The binder covers a surface made of the target's N-terminal strand, the helix that follows it and one side of a second helix. Nonpolar side chains lie there alongside positively charged lysines. The target is a RelE/StbE family mRNA interferase toxin from the Patescibacteria group, and the binder is a nanobody.

Target sequence: MEIILSHDASKQYKRLPISDKTKINKKLITLYQDPYGGKKLAGELEGIRSLRVWPYCILYAINKKTNMVEMHKIAHRQSVYK

Starting nanobody: EVQLQASGGGLVQAGGSLRLSCAASRSIRTAIELGWYRQAPGKQRELVASIFSDGSTEYPDSVKGRFAISRDNAENTVYLQMNSLKPEDTAVYYCNTERVILGDFWGQGTQVTVSS

Modelled complex:
């Protein structure tokens, strides 16, 4: 599966320091091996998965029709689940 | 592993126009950002246009209103329309894309020379 970023996720990624991008990229590589590896979320976030990369969380969904991992948000852990 | 080929440069008189093209060897649909940069002799490379996945664009004040970036996902090509060109716009122009994991990719430059 390829990984595509939303507009919001793209801006969030671009603002990160190189060191944080490196950590996030290492975690994103794991999604090529197992796109379902993130924690399933519930409630208003049903269908969304969370992948932790301290101090951030990556919120993503799997679109089976397009065969894509869709990253919706990269946010600080304290604010990501609002 | 993403190859970018910039073209469309040349010699033009002040007040003239040029359209630069940047062809990508892979789909540009998943790119975080597509951009054009320029570098004049003895100066640092500077951003002149960016386009994001939602079609939004950004320009520095030095070119705002004169330059326009666009993309054609079906042709895997990014364009830079340069109008009202000035001698100060003389530079090598580079296209760039950023992708998660793979990093930044740069095209070979295309020379733009604006004569007075």
């Amino acid at each position: 599966m390829e990984i595509i970023l939303s507009h919001d996720a793209s801006k969030q990624y671009k603002r990160l320091p190189i060191s944080d991008k490196t950590k996030i990229n290492k975690k994103l590589i794991t999604l090529y091996q197992d796109p379902y590896g993130g924690k399933k979320l519930a409630g208003e976030l049903e269908g969304i998965r969370s992948l932790r990369v301290w101090p951030y969380c990556i919120l993503y969904a799997i679109n089976k029709k397009t065969n894509m991992v869709e990253m919706h948000k990269i946010a600080h852990r304290q604010s990501v689940y609002k | 592993e993403v190859q970018l080929q910039a073209s469309g440069g040349g010699l033009v008189q002040a007040g003239g126009s040029l359209r630069l093209s940047c062809a990508a060897s892979r789909s540009i649909r998943t790119a975080i950002e597509l951009g054009w940069y320029r570098q004049a002799p003895g100066k640092q490379r500077e951003l002149v246009a960016s386009i994001f996945s939602d079609g939004s664009t950004e320009y520095p004040d030095s070119v705002k209103g004169r330059f326009a970036i666009s993309r054609d996902n079906a042709e895997n090509t990014v364009y830079l329309q340069m109008n009202s060109l000035k001698p100060e716009d003389t530079a090598v122009y580079y296209c760039n894309t950023e992708r998660v994991i793979l990093g930044d990719f740069w095209g070979q430059g295309t020379q733009v020379t604006v004569s007075s």

Every structure here is a computer model, and every effect on binding is predicted from those models, not measured. Residues are numbered sequentially along each chain, without an antibody numbering scheme. Each step makes one or more swaps in the parent sequence, meaning the best design so far, and is compared with it.

## Step 1: An isoleucine in CDR2

What does F52I do? It is predicted to destabilize the complex severely. The binder's Phe52 only grazes the target's His7, yet with isoleucine there the nanobody cannot be placed reliably. So slight a contact does not explain the loss. Phenylalanine stays.

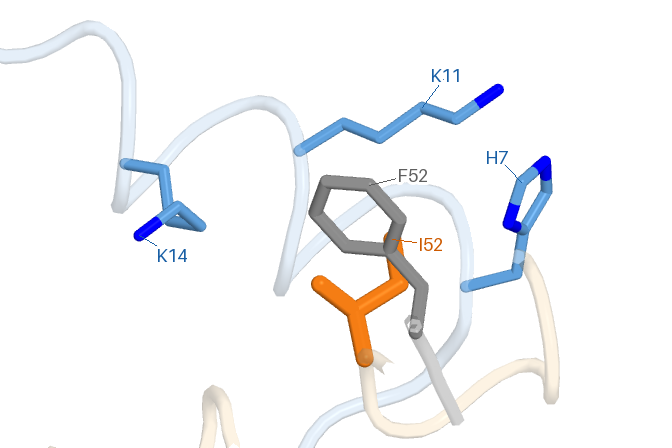
F52I near His7, Lys11 and Lys14, with the old side chain gray, the new one orange and target residues blue. Dashes in these pictures mark polar contacts in a single prediction; a bond that most other predictions lack is treated as absent in the text.

## Step 2: A leucine in CDR3

How does V100L fare? The modelled interaction gets stronger. The binder's Val100 rests against the target's Leu5, Tyr13 and Leu28, and leucine keeps these while also reaching Ile3. The longer side chain probably fills this hydrophobic patch better, outweighing a lost backbone hydrogen bond from the binder's Ile101 to the target's Asn25. V100L joins the parent sequence.

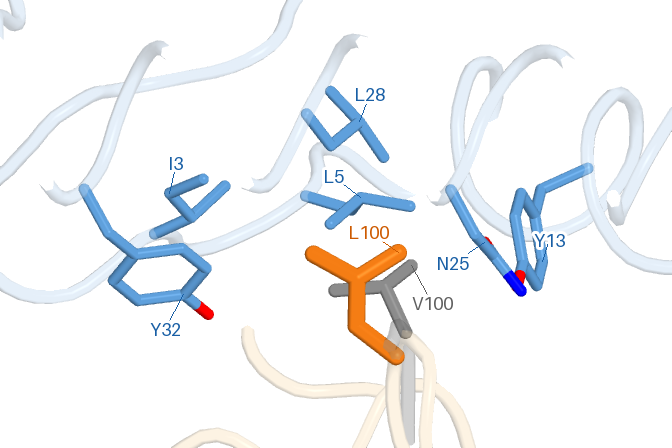
V100L among the target's Ile3, Leu5, Tyr13 and Leu28.

## Step 3: An amide at position 52

What follows from F52N? The modelled interface deteriorates sharply. In the current parent, the binder's Phe52 lies against the target's His7, Ser10 and Lys11, while the asparagine variant has no dependable binding arrangement. A small amide presumably cannot replace the broad ring on this helix, and the swap is dropped.

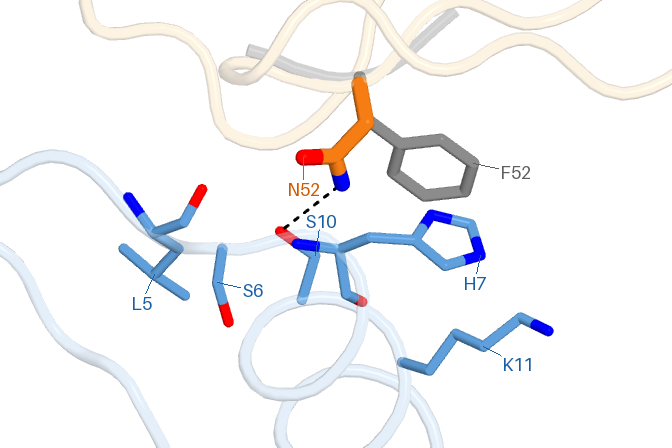
F52N beside the target's His7, Ser10 and Lys11.

## Step 4: Swaps across CDR1 and CDR2

What is the effect of T30I/E33D/E58Q? The set is predicted to be harmless, with no clear gain. On the binder, Asp33 preserves the salt bridge to the target's Lys14, while Ile30 only brushes Glu2 and Met68. Gln58 gives up glutamate's hydrogen bond to His7 and salt bridge to Lys11. A new hydrogen bond from the binder's Ser56 to His7 may compensate. The parent sequence is unchanged.

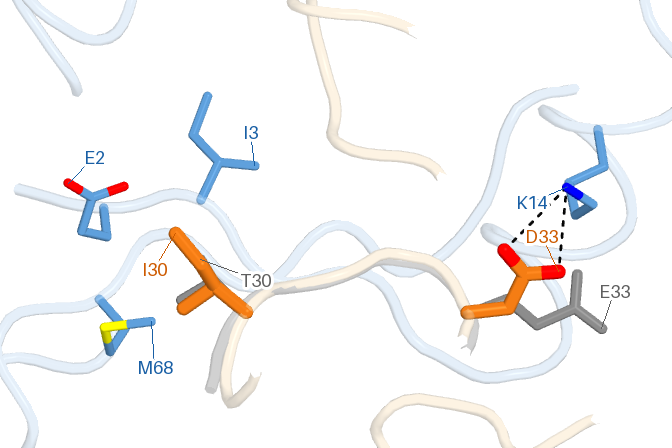
T30I and E33D with the target's Glu2, Ile3, Lys14 and Met68.

## Step 5: A charge at position 53

How does the complex respond to S53D? This swap is predicted to be harmful. The binder's Ser53 touches the target's Ile4 and hydrogen-bonds to the backbone of Leu5, whereas the aspartate variant's position is uncertain. A larger, charged group may fit poorly so close to a nonpolar stretch of strand. Serine is retained.

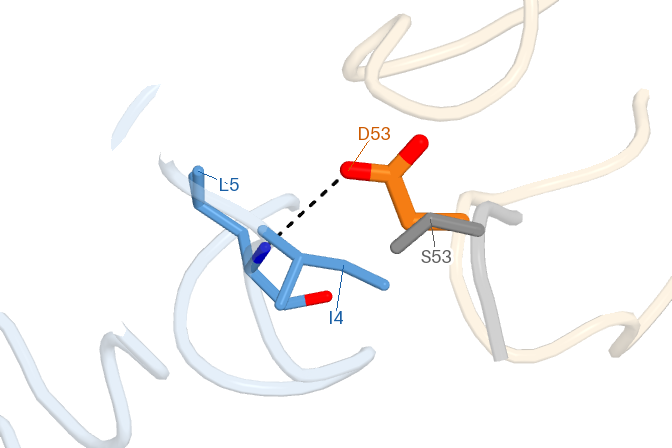
S53D next to the target's Ile4 and Leu5.

## Step 6: A methionine at position 52

Can F52M stand in for the ring? The modelled interaction gets weaker. No trustworthy placement emerges to replace the packing of the binder's Phe52 on the target's His7, Ser10 and Lys11. Methionine is hydrophobic but flexible, which suggests that a flat, rigid shape matters too. The swap is set aside.

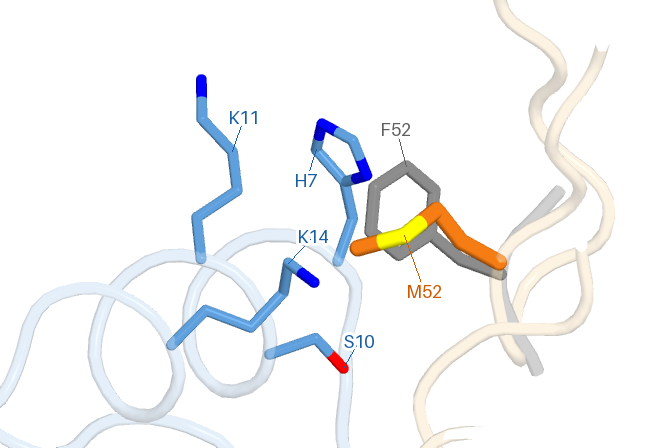
F52M facing the target's His7, Ser10, Lys11 and Lys14.

## Step 7: A tyrosine in CDR2

What happens with D54Y? It is predicted to stabilize the complex. The binder's Asp54 touches the target's His7, while tyrosine lies along Ile4, Leu5 and Ser6 instead. Covering the strand with a ring seems worth more than the hydrogen bond lost between the binder's Ser53 and the target's Leu5 backbone. D54Y is carried forward.

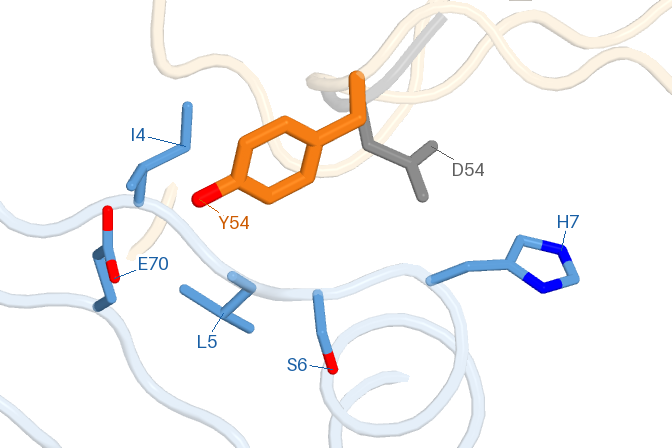
D54Y with the target's Ile4, Leu5, Ser6, His7 and Glu70.

## Step 8: A valine in CDR1

What does trimming a carbon with I32V achieve? The modelled interface improves. The binder's Val32 keeps isoleucine's contacts with the target's Leu5, Ser10, Tyr13 and Lys14, and its backbone now hydrogen-bonds to Ser10. The shorter side chain may let the loop settle closer. I32V enters the parent sequence.

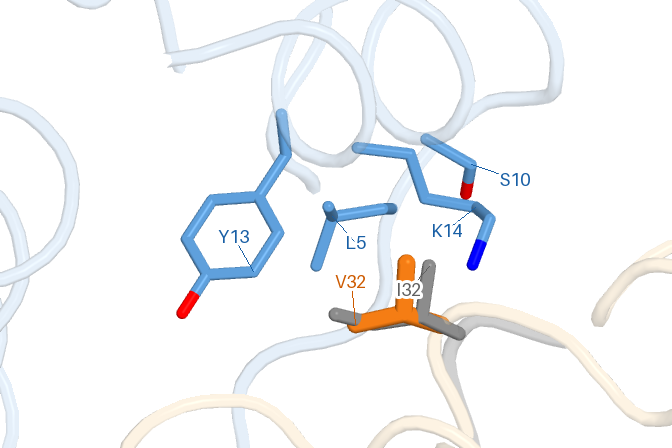
I32V amid the target's Leu5, Ser10, Tyr13 and Lys14.

## Step 9: An arginine at position 32

How does V32R compare? It is predicted to be very harmful. The binder's Val32 nestles among the target's Leu5, Ser10, Tyr13 and Lys14, but the arginine variant finds no convincing fit. A long, positive side chain probably lacks room and may be repelled by Lys14. Valine remains.

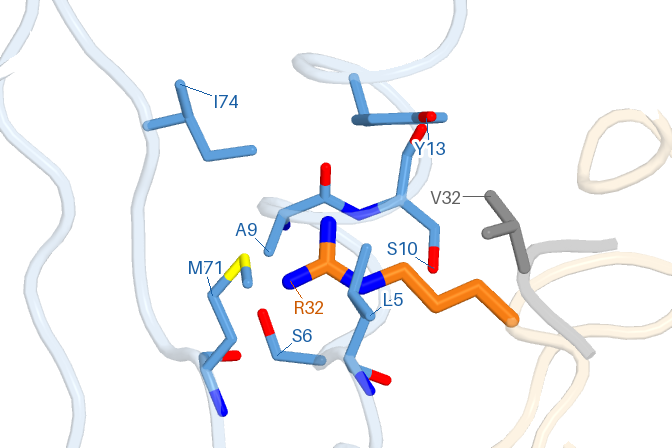
V32R laid onto the parent's pose, near the target's Leu5, Ser10, Tyr13, Met71 and Ile74.

## Step 10: A glutamine at position 32

And what of the uncharged V32Q? The modelled interaction gets much weaker. The variant cannot be positioned with confidence, leaving no evident substitute for valine's packing or its backbone bond to the target's Ser10. Since glutamine is neutral, length and polarity look like trouble even without a charge. The swap is discarded.

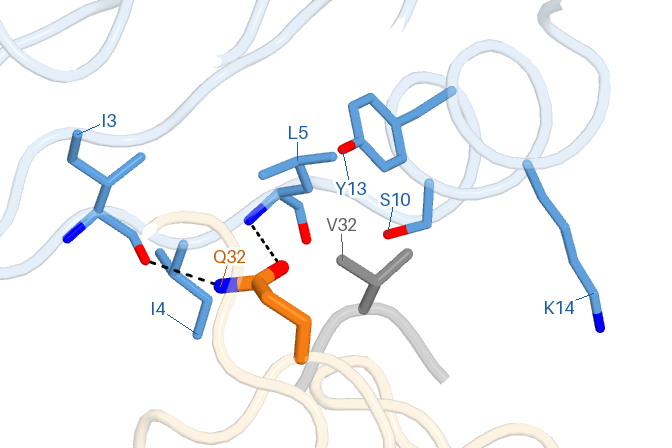
V32Q near the target's Leu5, Ser10, Tyr13 and Lys14.

## Step 11: Swaps across CDR2 and CDR3

What comes of F52L/S56K/I101P? Together they are predicted to destabilize the complex greatly, and no reliable arrangement results. In the parent, the binder's Phe52 and Ser56 both meet the target's His7, and Ile101 meets Asn25 and Tyr32. Losing the ring is a plausible cause, but lysine adds charge near a basic helix and proline constrains the backbone, so the blame cannot be assigned. None is kept.

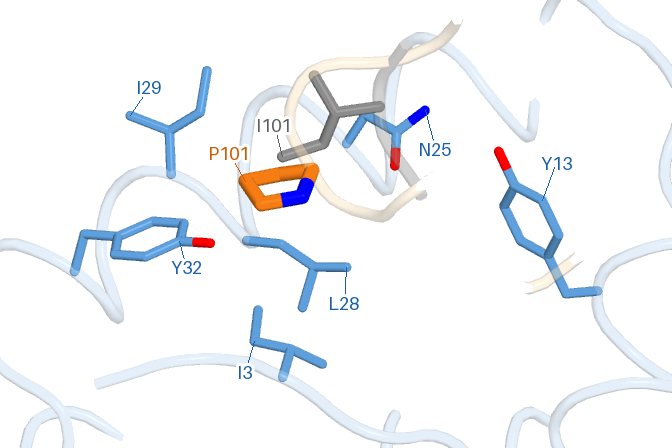
I101P with the target's Tyr13, Asn25, Leu28, Ile29 and Tyr32.

## Step 12: Larger side chains in CDR1 and CDR3

What does T30M/E33W/E98Y bring? The modelled interface deteriorates badly. The binder's Trp33 and Tyr98 both contact the target's Tyr13, but the glutamates' salt bridges to Lys14 and Lys21 disappear. Met30 trades the target's Glu2 and Ile3 for Met68. The binder also loses Arg29's salt bridge to Glu2 and Val32's backbone bond to Ser10. Added contacts elsewhere apparently cannot repay these losses, though no swap is tested alone. The parent sequence stands.

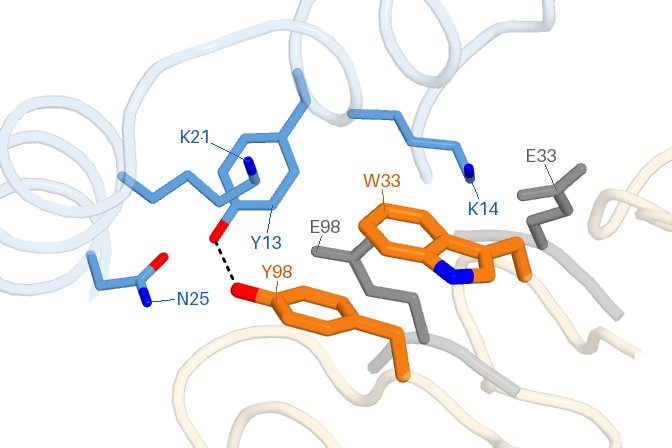
E98Y and E33W facing the target's Tyr13, Lys14, Lys21 and Asn25.

## Step 13: A serine at position 52

Where does F52S lead? A large destabilization of the complex is predicted. Serine offers little surface to cover the target's His7, Ser10 and Lys11, and the variant's placement is unresolved. Every replacement tried for the binder's Phe52 lacks an aromatic ring, which may be their shared problem. Phenylalanine is kept.

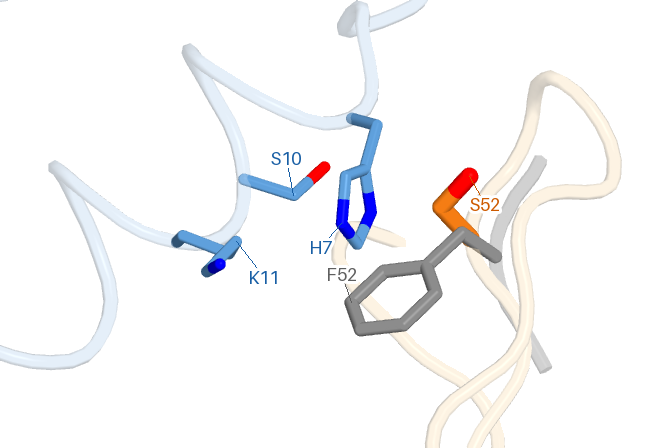
F52S beside the target's His7, Ser10 and Lys11.

## Step 14: Alanine, asparagine and valine

How does S53A/S56N/I101V turn out? The combination is predicted to be helpful. The binder's Ala53 and Asn56 keep their predecessors' contacts with the target's Ile4 and His7, respectively. Val101 still touches Asn25, exchanges the target's Tyr32 for Ile29 and gains a backbone hydrogen bond to Tyr13. That is the most visible change, but the credit belongs to the set, which passes whole into the parent sequence.

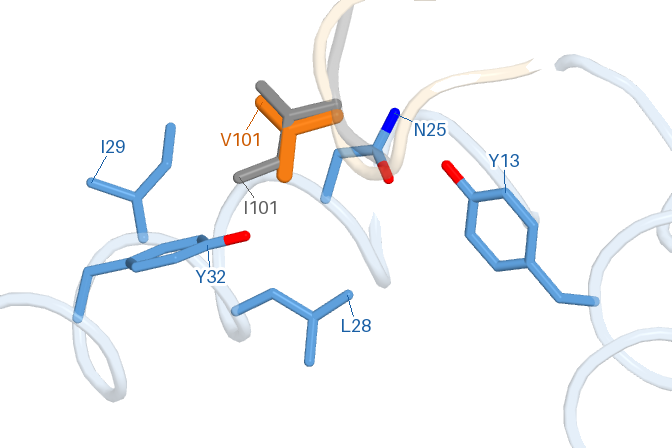
I101V among the target's Tyr13, Asn25, Leu28, Ile29 and Tyr32.

## Step 15: Threonine, lysine and serine

What is the result of V32T/Y54K/N56S? The modelled interaction becomes far weaker. The binder's Thr32 retains the backbone bond to the target's Ser10 but packs only against Leu5. Lys54 reaches just Ile4, and Ser56 still meets His7. The binder also loses Thr30's contact with Ile3 and Glu98's salt bridge to Lys14. Thinner packing is a likely cause, although the swaps cannot be separated. The set is left behind.

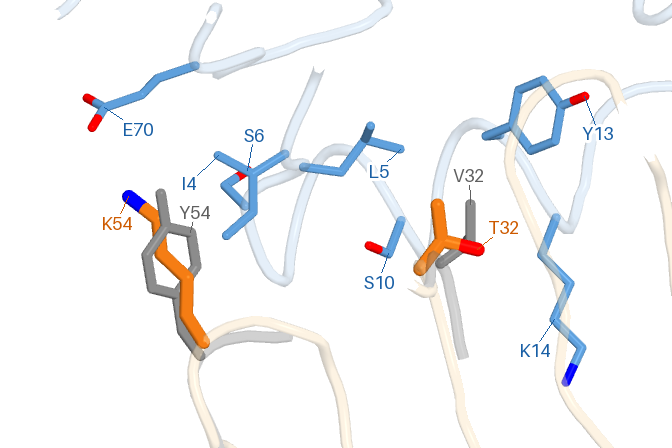
V32T and Y54K with the target's Ile4, Leu5, Ser6, Ser10, Tyr13 and Lys14.

## Step 16: An amide at position 101

What does V101N change? The swap is predicted to destabilize the complex. The binder's Asn101 still touches the target's Asn25, but loses valine's contact with Ile29 and the backbone bond to Tyr13. A polar amide is probably a poorer partner for Ile29, so valine stays.

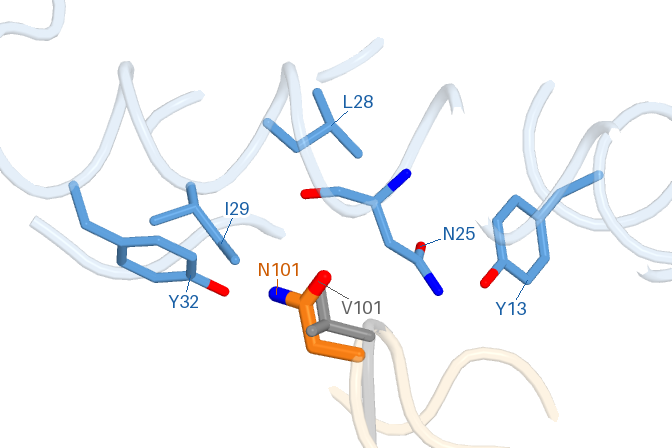
V101N near the target's Tyr13, Asn25 and Ile29.

## Step 17: An amide at position 100

How does L100Q play out? The modelled interface deteriorates. The binder's Gln100 still lies against the target's Leu5, Tyr13 and Leu28, and replaces packing on Ile3 with a hydrogen bond to its backbone. The binder's Val101 switches its backbone bond from Tyr13 to Asn25. The new bonding seemingly does not repay putting a polar group in a hydrophobic patch. Leucine is retained.

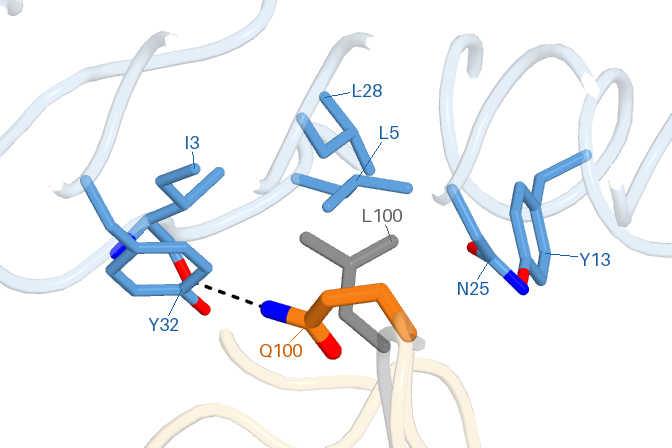
L100Q among the target's Ile3, Leu5, Tyr13, Asn25 and Leu28.

## The resulting design

Which design comes out best? The one from step 14, carrying I32V/S53A/D54Y/S56N/V100L/I101V. Its modelled interaction is much stronger than the starting nanobody's, and its interface is predicted with confidence.

Final nanobody: EVQLQASGGGLVQAGGSLRLSCAASRSIRTAVELGWYRQAPGKQRELVASIFAYGNTEYPDSVKGRFAISRDNAENTVYLQMNSLKPEDTAVYYCNTERLVLGDFWGQGTQVTVSS

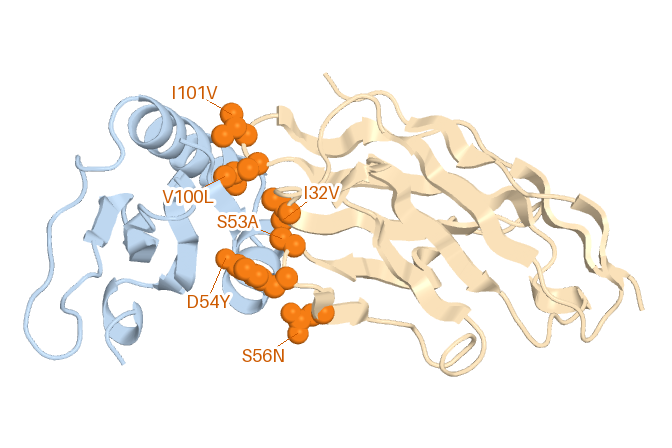
The whole final complex, with the target pale blue, the binder pale orange and side chains that differ from the start as orange spheres.

## What the target wants

What do the predictions favor? At the core, they favor well-fitted nonpolar side chains. The binder's Leu100 fills the patch formed by the target's Ile3, Leu5, Tyr13 and Leu28. Compact valines at binder positions 32 and 101 pack nearby while their backbones hydrogen-bond to the target's Ser10 and Tyr13, respectively.

In CDR2, they favor aromatic rings, with Phe52 against the target's His7, Ser10 and Lys11, and Tyr54 along Ile4, Leu5 and Ser6. A small, neutral residue suits position 53 between them.

Acidic side chains at binder positions 33 and 98 complement the target's Lys14 and Lys21, though the evidence comes from combined swaps. The binder's Glu58 pairs with Lys11 but appears more dispensable.

The predictions argue against losing the ring at binder position 52, long polar or charged residues at 32, aspartate at 53, and amides at 100 or 101.